User: The target is acylphosphatase from Bacillota.

Target sequence: MIRKHIRFYGWVQGVGFRWRARHAADLVGAVGWVRNESDGSVSMEIQGTEEEIDRVILMIEQGSYVRIESMDVRTVPTEPDEHGFRIR

Starting antibody Fv, numbered sequentially along each chain: VH: QVQLVQSGAEVKKPGASVKVSCKAFGYNVLRTYMHWVRQAPGQGLEWVGWILMSNGETNYAQKFQGRVTMTRDTSISTAYMELSRLRSDDTAVYYCARRRFSGEGLDIWGQGTMVTVSS VL: DIQMTQSPSSVSASVGDRVTIACRASESIERSLNWYQQRPGKAPQLLIYAASYLQSGVPSRFSGSGSGTDFTLTINSLQPEDFATYYCQQELGLPLTFGGGTKLEIK

Structure prediction before any mutation:
């Protein structure tokens, strides 16, 4: 079980990114949150296995208008009491 | 199977240039950085820089700024590193290494390319 | 630049021993510390990322710990294939920097 803080850059706002992230996280059982940032990037914290997290990212990328050009990824402390995946 | 395959060993004279290739197999290069790391004989590891495979953006260690150029050709899943104005202390094994967008650490390395600079 | 200091520079040990290798960063790197194994004549291989997470395929006898400036790689019950050089590397900032290496030799 790992928790990652990820900042996504590219065509990531106004393209269904956050809704896809929530749907994907719910399907694999990952928890966390996703948020638009004022600079046009998207921030996400996601907790699950490495395989679950990779699967969520792949499912987000299946969006026709989503284009992730780069990511900044950092491991952060887990949140054992967090439930579900929230859009913020 | 995921792997990185590099071009063969090179022997160069001081003042020349060398261009090393690194071809990726078994994964989508567009979701990765390609790092270059060198190791002089009997020495440790030294980071040279990276290239963002999706758009060609680069970042070079300061000591190589102005002498190194990293490029890529995504149509053949290949990254390149060119080092110019070679000197004897550039003699090293040069590695390419993958960094996944979603991961941490350099998780797949090429076999290395020995570059020997001798007068 | 963030300097990485490894100790010891070499260690002799026997199969079955427990070995501990230390790595210190010149400033806090949080948990952004990776460990690599390099066998003679081979490329480095990622063992541990984010201080304590094992890379896929790495045996459970390897473990990492630490945060901030002080980090440790531990190998429990050494096997013949573990005799290699080990490097720590910080990934908090650019340029990426490596420790000087720890050579693990058979006694």
């Amino acid at each position: 079980m790992i928790r990652k803080h990820i900042r996504f850059y590219g065509w990531v706002q106004g393209v269904g990114f956050r809704w896809r992230a929530r749907h994907a996280a719910d399907l694999v059982g990952a928890v966390g949150w996703v948020r638009n940032e004022s600079d046009g990037s998207v921030s996400m914290e996601i907790q699950g296995t490495e395989e679950e997290i990779d699967r969520v990212i792949l499912m987000i990328e299946q969006g026709s208008y989503v284009r992730i050009e780069s990511m900044d990824v950092r491991t952060v402390p887990t949140e054992p009491d967090e439930h579900g995946f929230r859009i913020r | 199977q995921v792997q990185l395959v590099q071009s063969g060993a090179e022997v160069k004279k001081p003042g020349a240039s060398v261009k090393v290739s690194c071809k990726a197999f078994g994964y989508n290069v567009l979701r990765t950085y390609m790092h270059w790391v060198r190791q002089a004989p009997g020495q440790g590891l030294e980071w040279v820089g990276w290239i963002l495979m999706s758009n060609g953006e680069t970042n070079y260690a300061q000591k190589f700024q102005g002498r190194v150029t990293m490029t890529r050709d995504t149509s053949i899943s290949t990254a390149y590193m060119e080092l110019s104005r070679l000197r004897s202390d550039d003699t090293a094994v040069y590695y390419c290494a993958r960094r996944r967008f979603s991961g941490e650490g350099l998780d797949i390395w090429g076999q290395g390319t020995m570059v020997t600079v001798s007068s | 630049d963030i300097q990485m200091t490894q100790s010891p520079s070499s260690v002799s040990a026997s199969v079955g021993d427990r070995v501990t290798i230390a790595c210190r960063a010149s400033e806090s790197i949080e948990r952004s510390l990776n460990w690599y194994q390099q066998r003679p004549g081979k490329a480095p291989q990622l063992l541990i990322y984010a201080a304590s997470y094992l890379q896929s395929g790495v045996p459970s006898r390897f473990s990492g710990s630490g945060s901030g400036t002080d980090f440790t790689l531990t190998i429990n019950s050494l096997q013949p294939e573990d005799f290699a050089t080990y490097y720590c590397q910080q990934e908090l900032g650019l340029p990426l920097t490596f420790g000087g290496g720890t050579k693990l030799e058979i006694k």

All structures and binding changes here come from a model's prediction and assessment of each variant's interface, not from measurement.

What does heavy-chain Y33R/R100K do?

Expert: Heavy-chain Y33 grazes target S70 and M71, and heavy-chain R100 forms a salt bridge with target D54. Predicted affinity decreases sharply. The model cannot place the variant reliably, and neither change can be blamed alone. The starting design remains the reference.

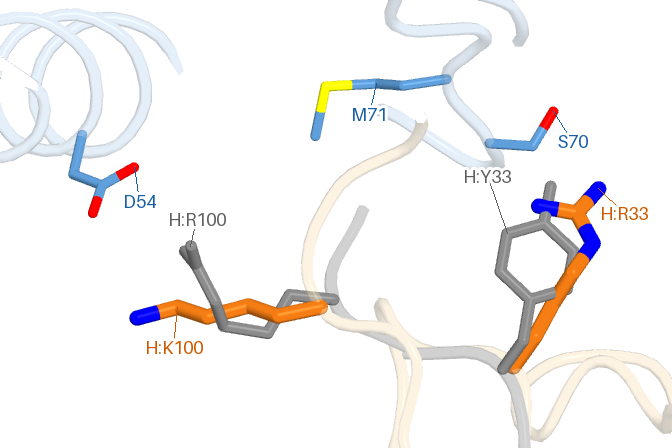
Heavy-chain Y33R/R100K overlaid on the reference pose near target D54, S70 and M71, with old side chains gray, new ones orange and target residues blue. The close-ups each come from a single predicted structure, whose polar contacts are dashed; a bond that most other predictions lack is treated as absent in the text.

User: What about heavy-chain S102F/E104Y?

Expert: In CDR-H3, S102 hydrogen-bonds to target D54 and, through its backbone, to target K4, while E104 hydrogen-bonds to target T75. The pair is predicted to be strongly deleterious. No dependable pose emerges, perhaps because bulky rings fit poorly among these polar partners.

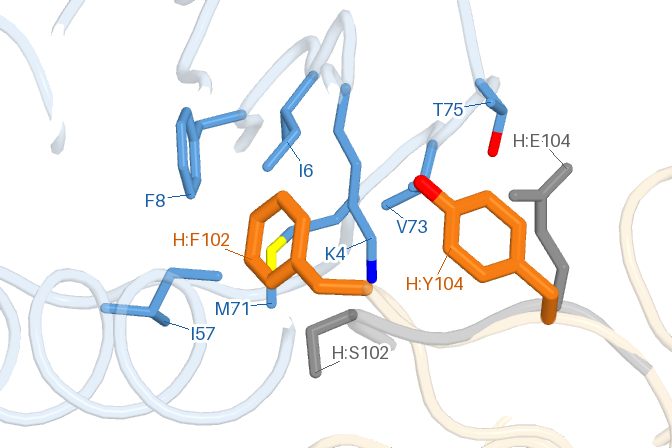
Heavy-chain S102F/E104Y overlaid on the reference pose near target K4, M71, V73 and T75.

User: And light-chain Y49K?

Expert: This framework tyrosine lies against target E50 and hydrogen-bonds to it. The variant is a far poorer predicted binder, with no settled placement. Lysine's complementary charge apparently cannot replace the ring and its hydroxyl.

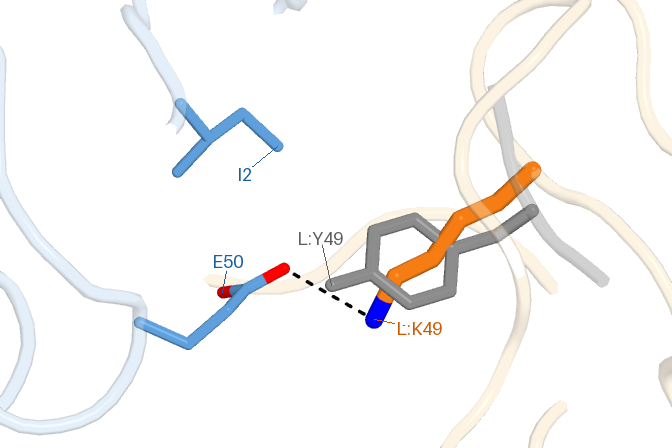
Light-chain Y49K beside target I2 and E50.

User: How does heavy-chain E104S fare?

Expert: This step replaces only the glutamate that hydrogen-bonds to target T75. Predicted affinity decreases steeply. The new contacts are uncertain, but serine may be too short to reach that partner.

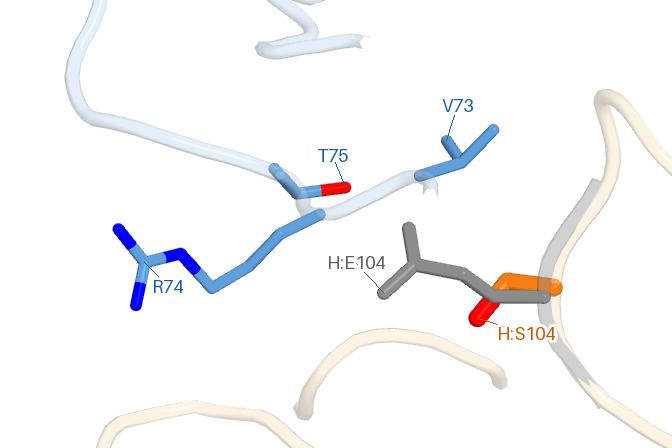
Heavy-chain E104S overlaid on the reference pose near target V73, R74 and T75.

User: What happens with light-chain Y53H?

Expert: Y53, in CDR-L2, rests against target I2 and T75. Histidine is predicted to be deleterious. Its position is unresolved, though a smaller, more polar ring plausibly covers the isoleucine less well.

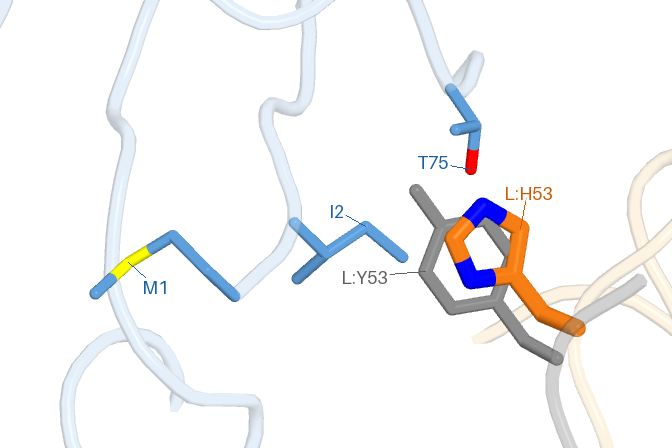
Light-chain Y53H beside target M1, I2 and T75.

User: And heavy-chain G103R?

Expert: This CDR-H3 glycine only brushes target K4 and V73. Predicted affinity increases, and the variant becomes the reference. The arginine lies against target E50 and forms salt bridges with E50 and D54. Reaching this acidic helix probably outweighs the costs: the like charge of target K4 is close, heavy-chain R100 loses its bridge to target D54, and heavy-chain R31 stops packing against target E61.

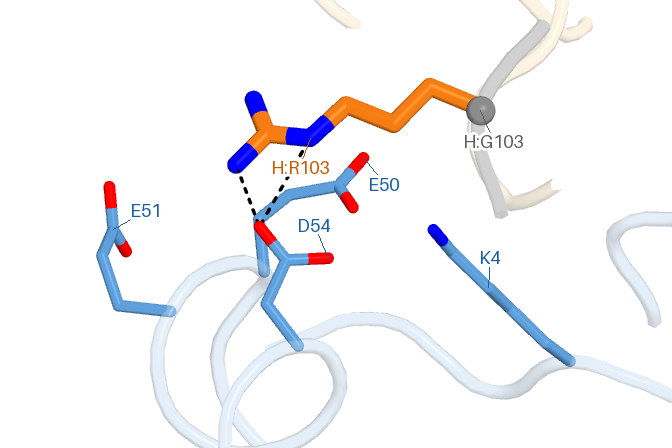
Heavy-chain G103R among target K4, E50, E51 and D54.

User: What about heavy-chain E104N with light-chain L92Y?

Expert: Heavy-chain E104 now leans on target R74 and hydrogen-bonds to the backbone and side chain of target T75. Light-chain L92, in CDR-L3, skims target R74. The result is a much poorer predicted binder without a reliable pose. Losing the glutamate is a likely cause, given heavy-chain E104S, but this step does not separate the changes.

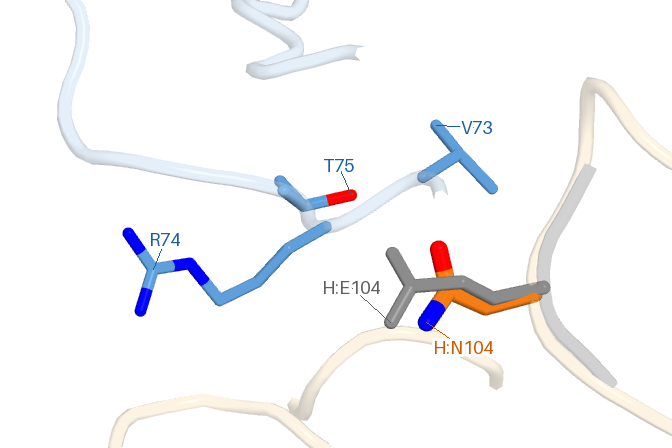
Heavy-chain E104N overlaid on the reference pose near target V73, R74 and T75.

User: What does light-chain Y49D do?

Expert: The tyrosine still provides packing and a hydrogen bond to target E50. Aspartate is predicted to be highly deleterious, and the binding mode becomes uncertain. It may repel the glutamate, but since lysine also fares badly, loss of the tyrosine's contacts is the simpler explanation.

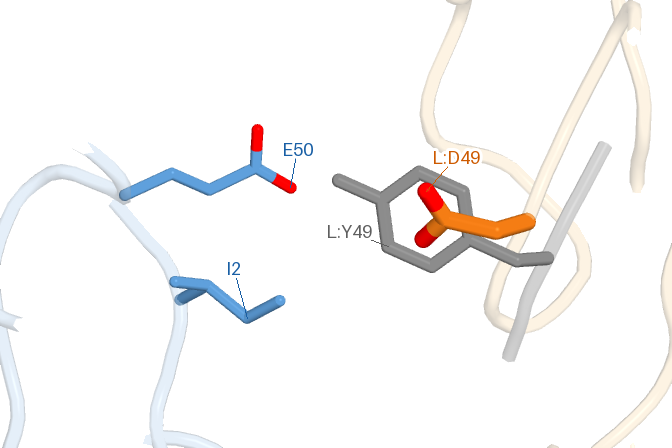
Light-chain Y49D beside target I2 and E50.

User: And heavy-chain E104F with light-chain Y53N?

Expert: The glutamate engages target R74 and T75, and the tyrosine covers target I2. Predicted affinity decreases greatly, leaving no trustworthy pose. Either change could contribute: phenylalanine's ring cannot reproduce the glutamate's hydrogen bonds, and asparagine offers little nonpolar surface.

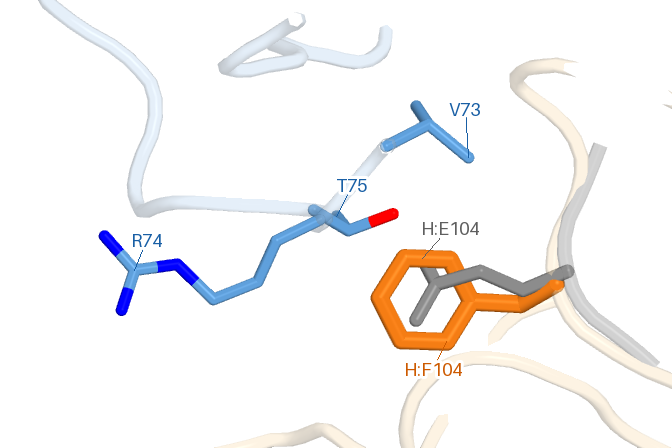
Heavy-chain E104F overlaid on the reference pose near target V73, R74 and T75.

User: How does heavy-chain S54H fare?

Expert: In the reference, this CDR-H2 serine makes only glancing contact with target E69. The variant is a poorer predicted binder. Histidine does settle against E69, so the contacts do not explain the decrease.

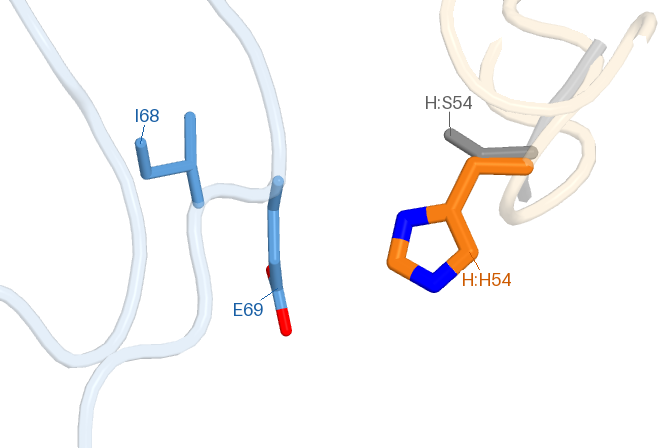
Heavy-chain S54H beside target I68 and E69.

User: What about heavy-chain R103K?

Expert: The arginine bridges target E50 and D54, close to target K4. Predicted affinity decreases. Lysine keeps the packing against E50 and the salt bridge to D54, but loses the bridge to E50. Arginine's broad guanidinium group seems better able to span these carboxylates.

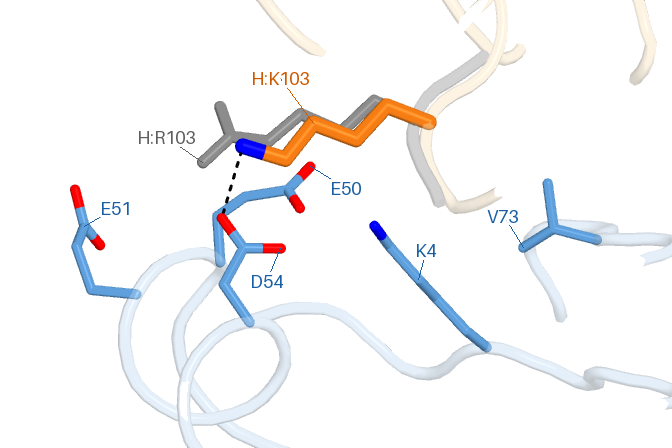
Heavy-chain R103K among target K4, E50, E51 and D54.

User: And heavy-chain S54R with light-chain L92Y?

Expert: The serine lightly touches target E69, as the leucine does target R74. The combination is predicted to be beneficial and becomes the reference. Heavy-chain R54 lies along target E69 and hydrogen-bonds to the backbone of target I68, despite the positive charge of target R67 nearby. Light-chain Y92 rests on target R74 and hydrogen-bonds to it through its own backbone. Heavy-chain R31 also gains packing against target L58. Both changes appear to tighten loose contacts, so neither gets sole credit.

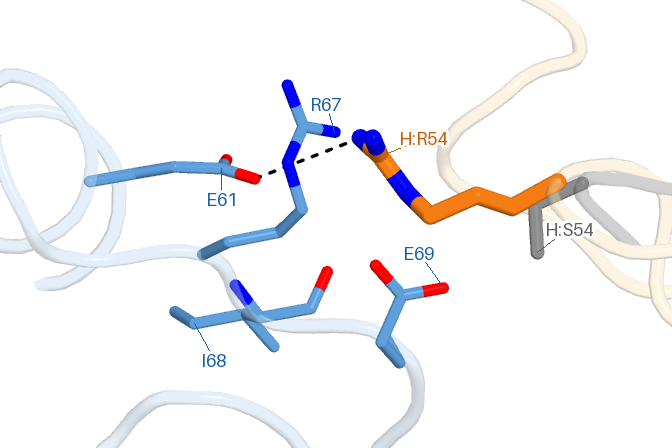
Heavy-chain S54R among target E61, R67, I68 and E69.

User: What happens with heavy-chain R103G and light-chain Y49H?

Expert: Both old residues contact target E50, and the arginine also pairs with target D54. Predicted affinity decreases sharply. Glycine merely grazes target K4 and V73, histidine keeps the hydrogen bond to target E50 without the packing, and heavy-chain R31 loses its packing against target L58. A looser hold on the helix probably accounts for the result.

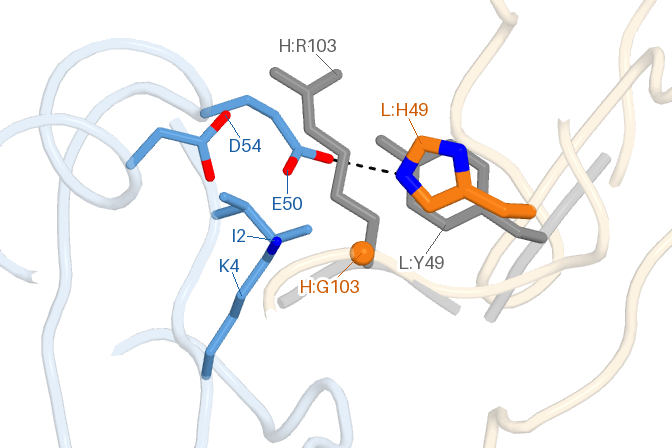
Heavy-chain R103G and light-chain Y49H near target I2, K4, E50 and D54.

User: What about heavy-chain F101W with light-chain R31Y?

Expert: F101, in CDR-H3, sits on target E69, S70 and M71, while R31, in CDR-L1, has no consistent partner. This is a better predicted binder and the new reference. Tryptophan covers target I68, S70 and M71, and tyrosine meets target P77. Added nonpolar contact may explain the gain, though each change's share is unknown.

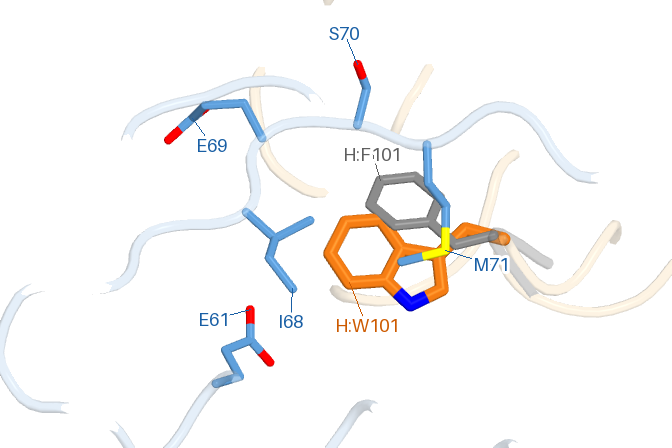
Heavy-chain F101W beside target I68, E69, S70 and M71.

User: And heavy-chain R31Y/W101Y?

Expert: This R31, in CDR-H1, rests against target L58 and forms a salt bridge with target E61. The tryptophan lies over target I68, S70 and M71. The step is predicted to be severely deleterious, and the model finds no convincing placement. Losing the charge pair, putting a smaller, hydroxyl-bearing ring on a largely nonpolar patch, or both could be responsible.

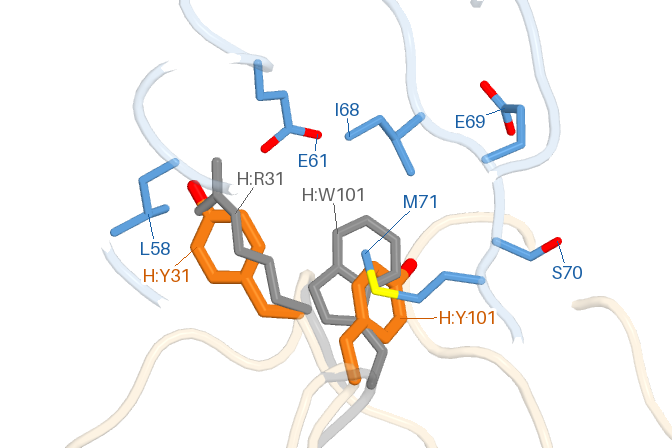
Heavy-chain R31Y/W101Y overlaid on the reference pose near target L58, E61, I68, S70 and M71.

User: How does light-chain S32Y fare?

Expert: This CDR-L1 serine just reaches target R74. The variant is a far poorer predicted binder. Yet tyrosine packs against target R74 and T75 and hydrogen-bonds to the T75 backbone, while heavy-chain W101 gains contact with target E69. These contacts leave the loss unexplained.

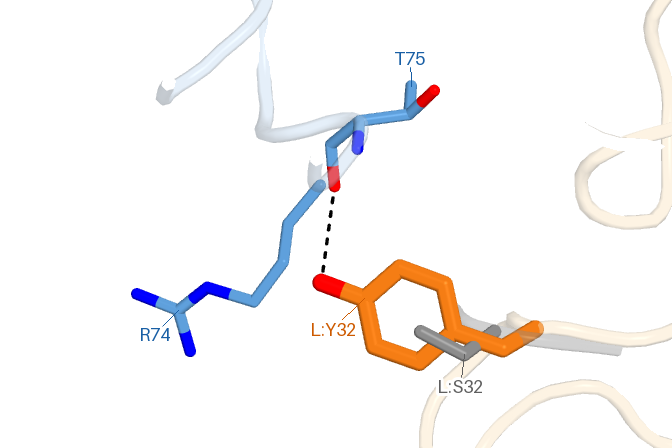
Light-chain S32Y beside target R74 and T75.

User: Which design is best overall?

Expert: It is the reference carrying heavy-chain S54R/F101W/G103R and light-chain R31Y/L92Y. Its predicted affinity is far above the starting design's, and its interface is modelled with confidence.

Its sequences: VH: QVQLVQSGAEVKKPGASVKVSCKAFGYNVLRTYMHWVRQAPGQGLEWVGWILMRNGETNYAQKFQGRVTMTRDTSISTAYMELSRLRSDDTAVYYCARRRWSREGLDIWGQGTMVTVSS VL: DIQMTQSPSSVSASVGDRVTIACRASESIEYSLNWYQQRPGKAPQLLIYAASYLQSGVPSRFSGSGSGTDFTLTINSLQPEDFATYYCQQEYGLPLTFGGGTKLEIK

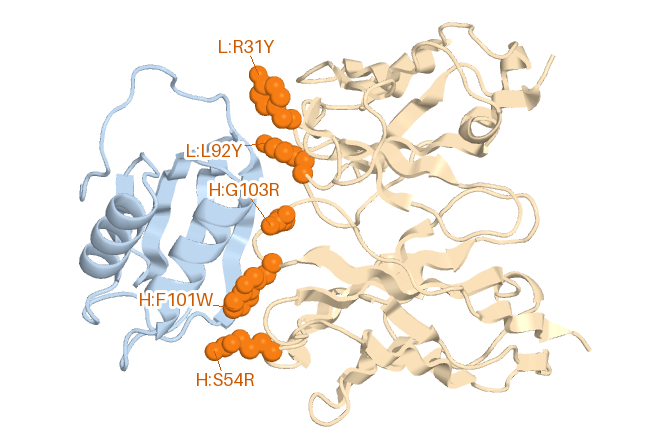
The whole final complex, with the target pale blue, the binder pale orange and side chains that differ from the start as orange spheres.

User: What does this target want from a binder?

Expert: The predictions favor a CDR-H3 with arginine at heavy-chain 103 to span target E50 and D54, and glutamate at heavy-chain 104 to hydrogen-bond to target T75. They also favor tyrosines at light-chain 49 and 53, against target E50 and I2 respectively. Single changes support each of these choices.

Other preferences rest on combined changes and are less certain. On the heavy chain, they are a large aromatic at 101 over target I68, S70 and M71, a small polar residue at 102 by target K4 and D54, and arginines at 31 and 54, which both pair with target E61 in the final model. On the light chain, they are tyrosines at 31 and 92, by target P77 and R74.

The predictions disfavor lysine or glycine at heavy-chain 103, replacing heavy-chain E104, a charge of either sign at light-chain 49, histidine at heavy-chain 54 or light-chain 53, and tyrosine at light-chain 32. Neither complementary charge nor extra contact guarantees higher predicted affinity.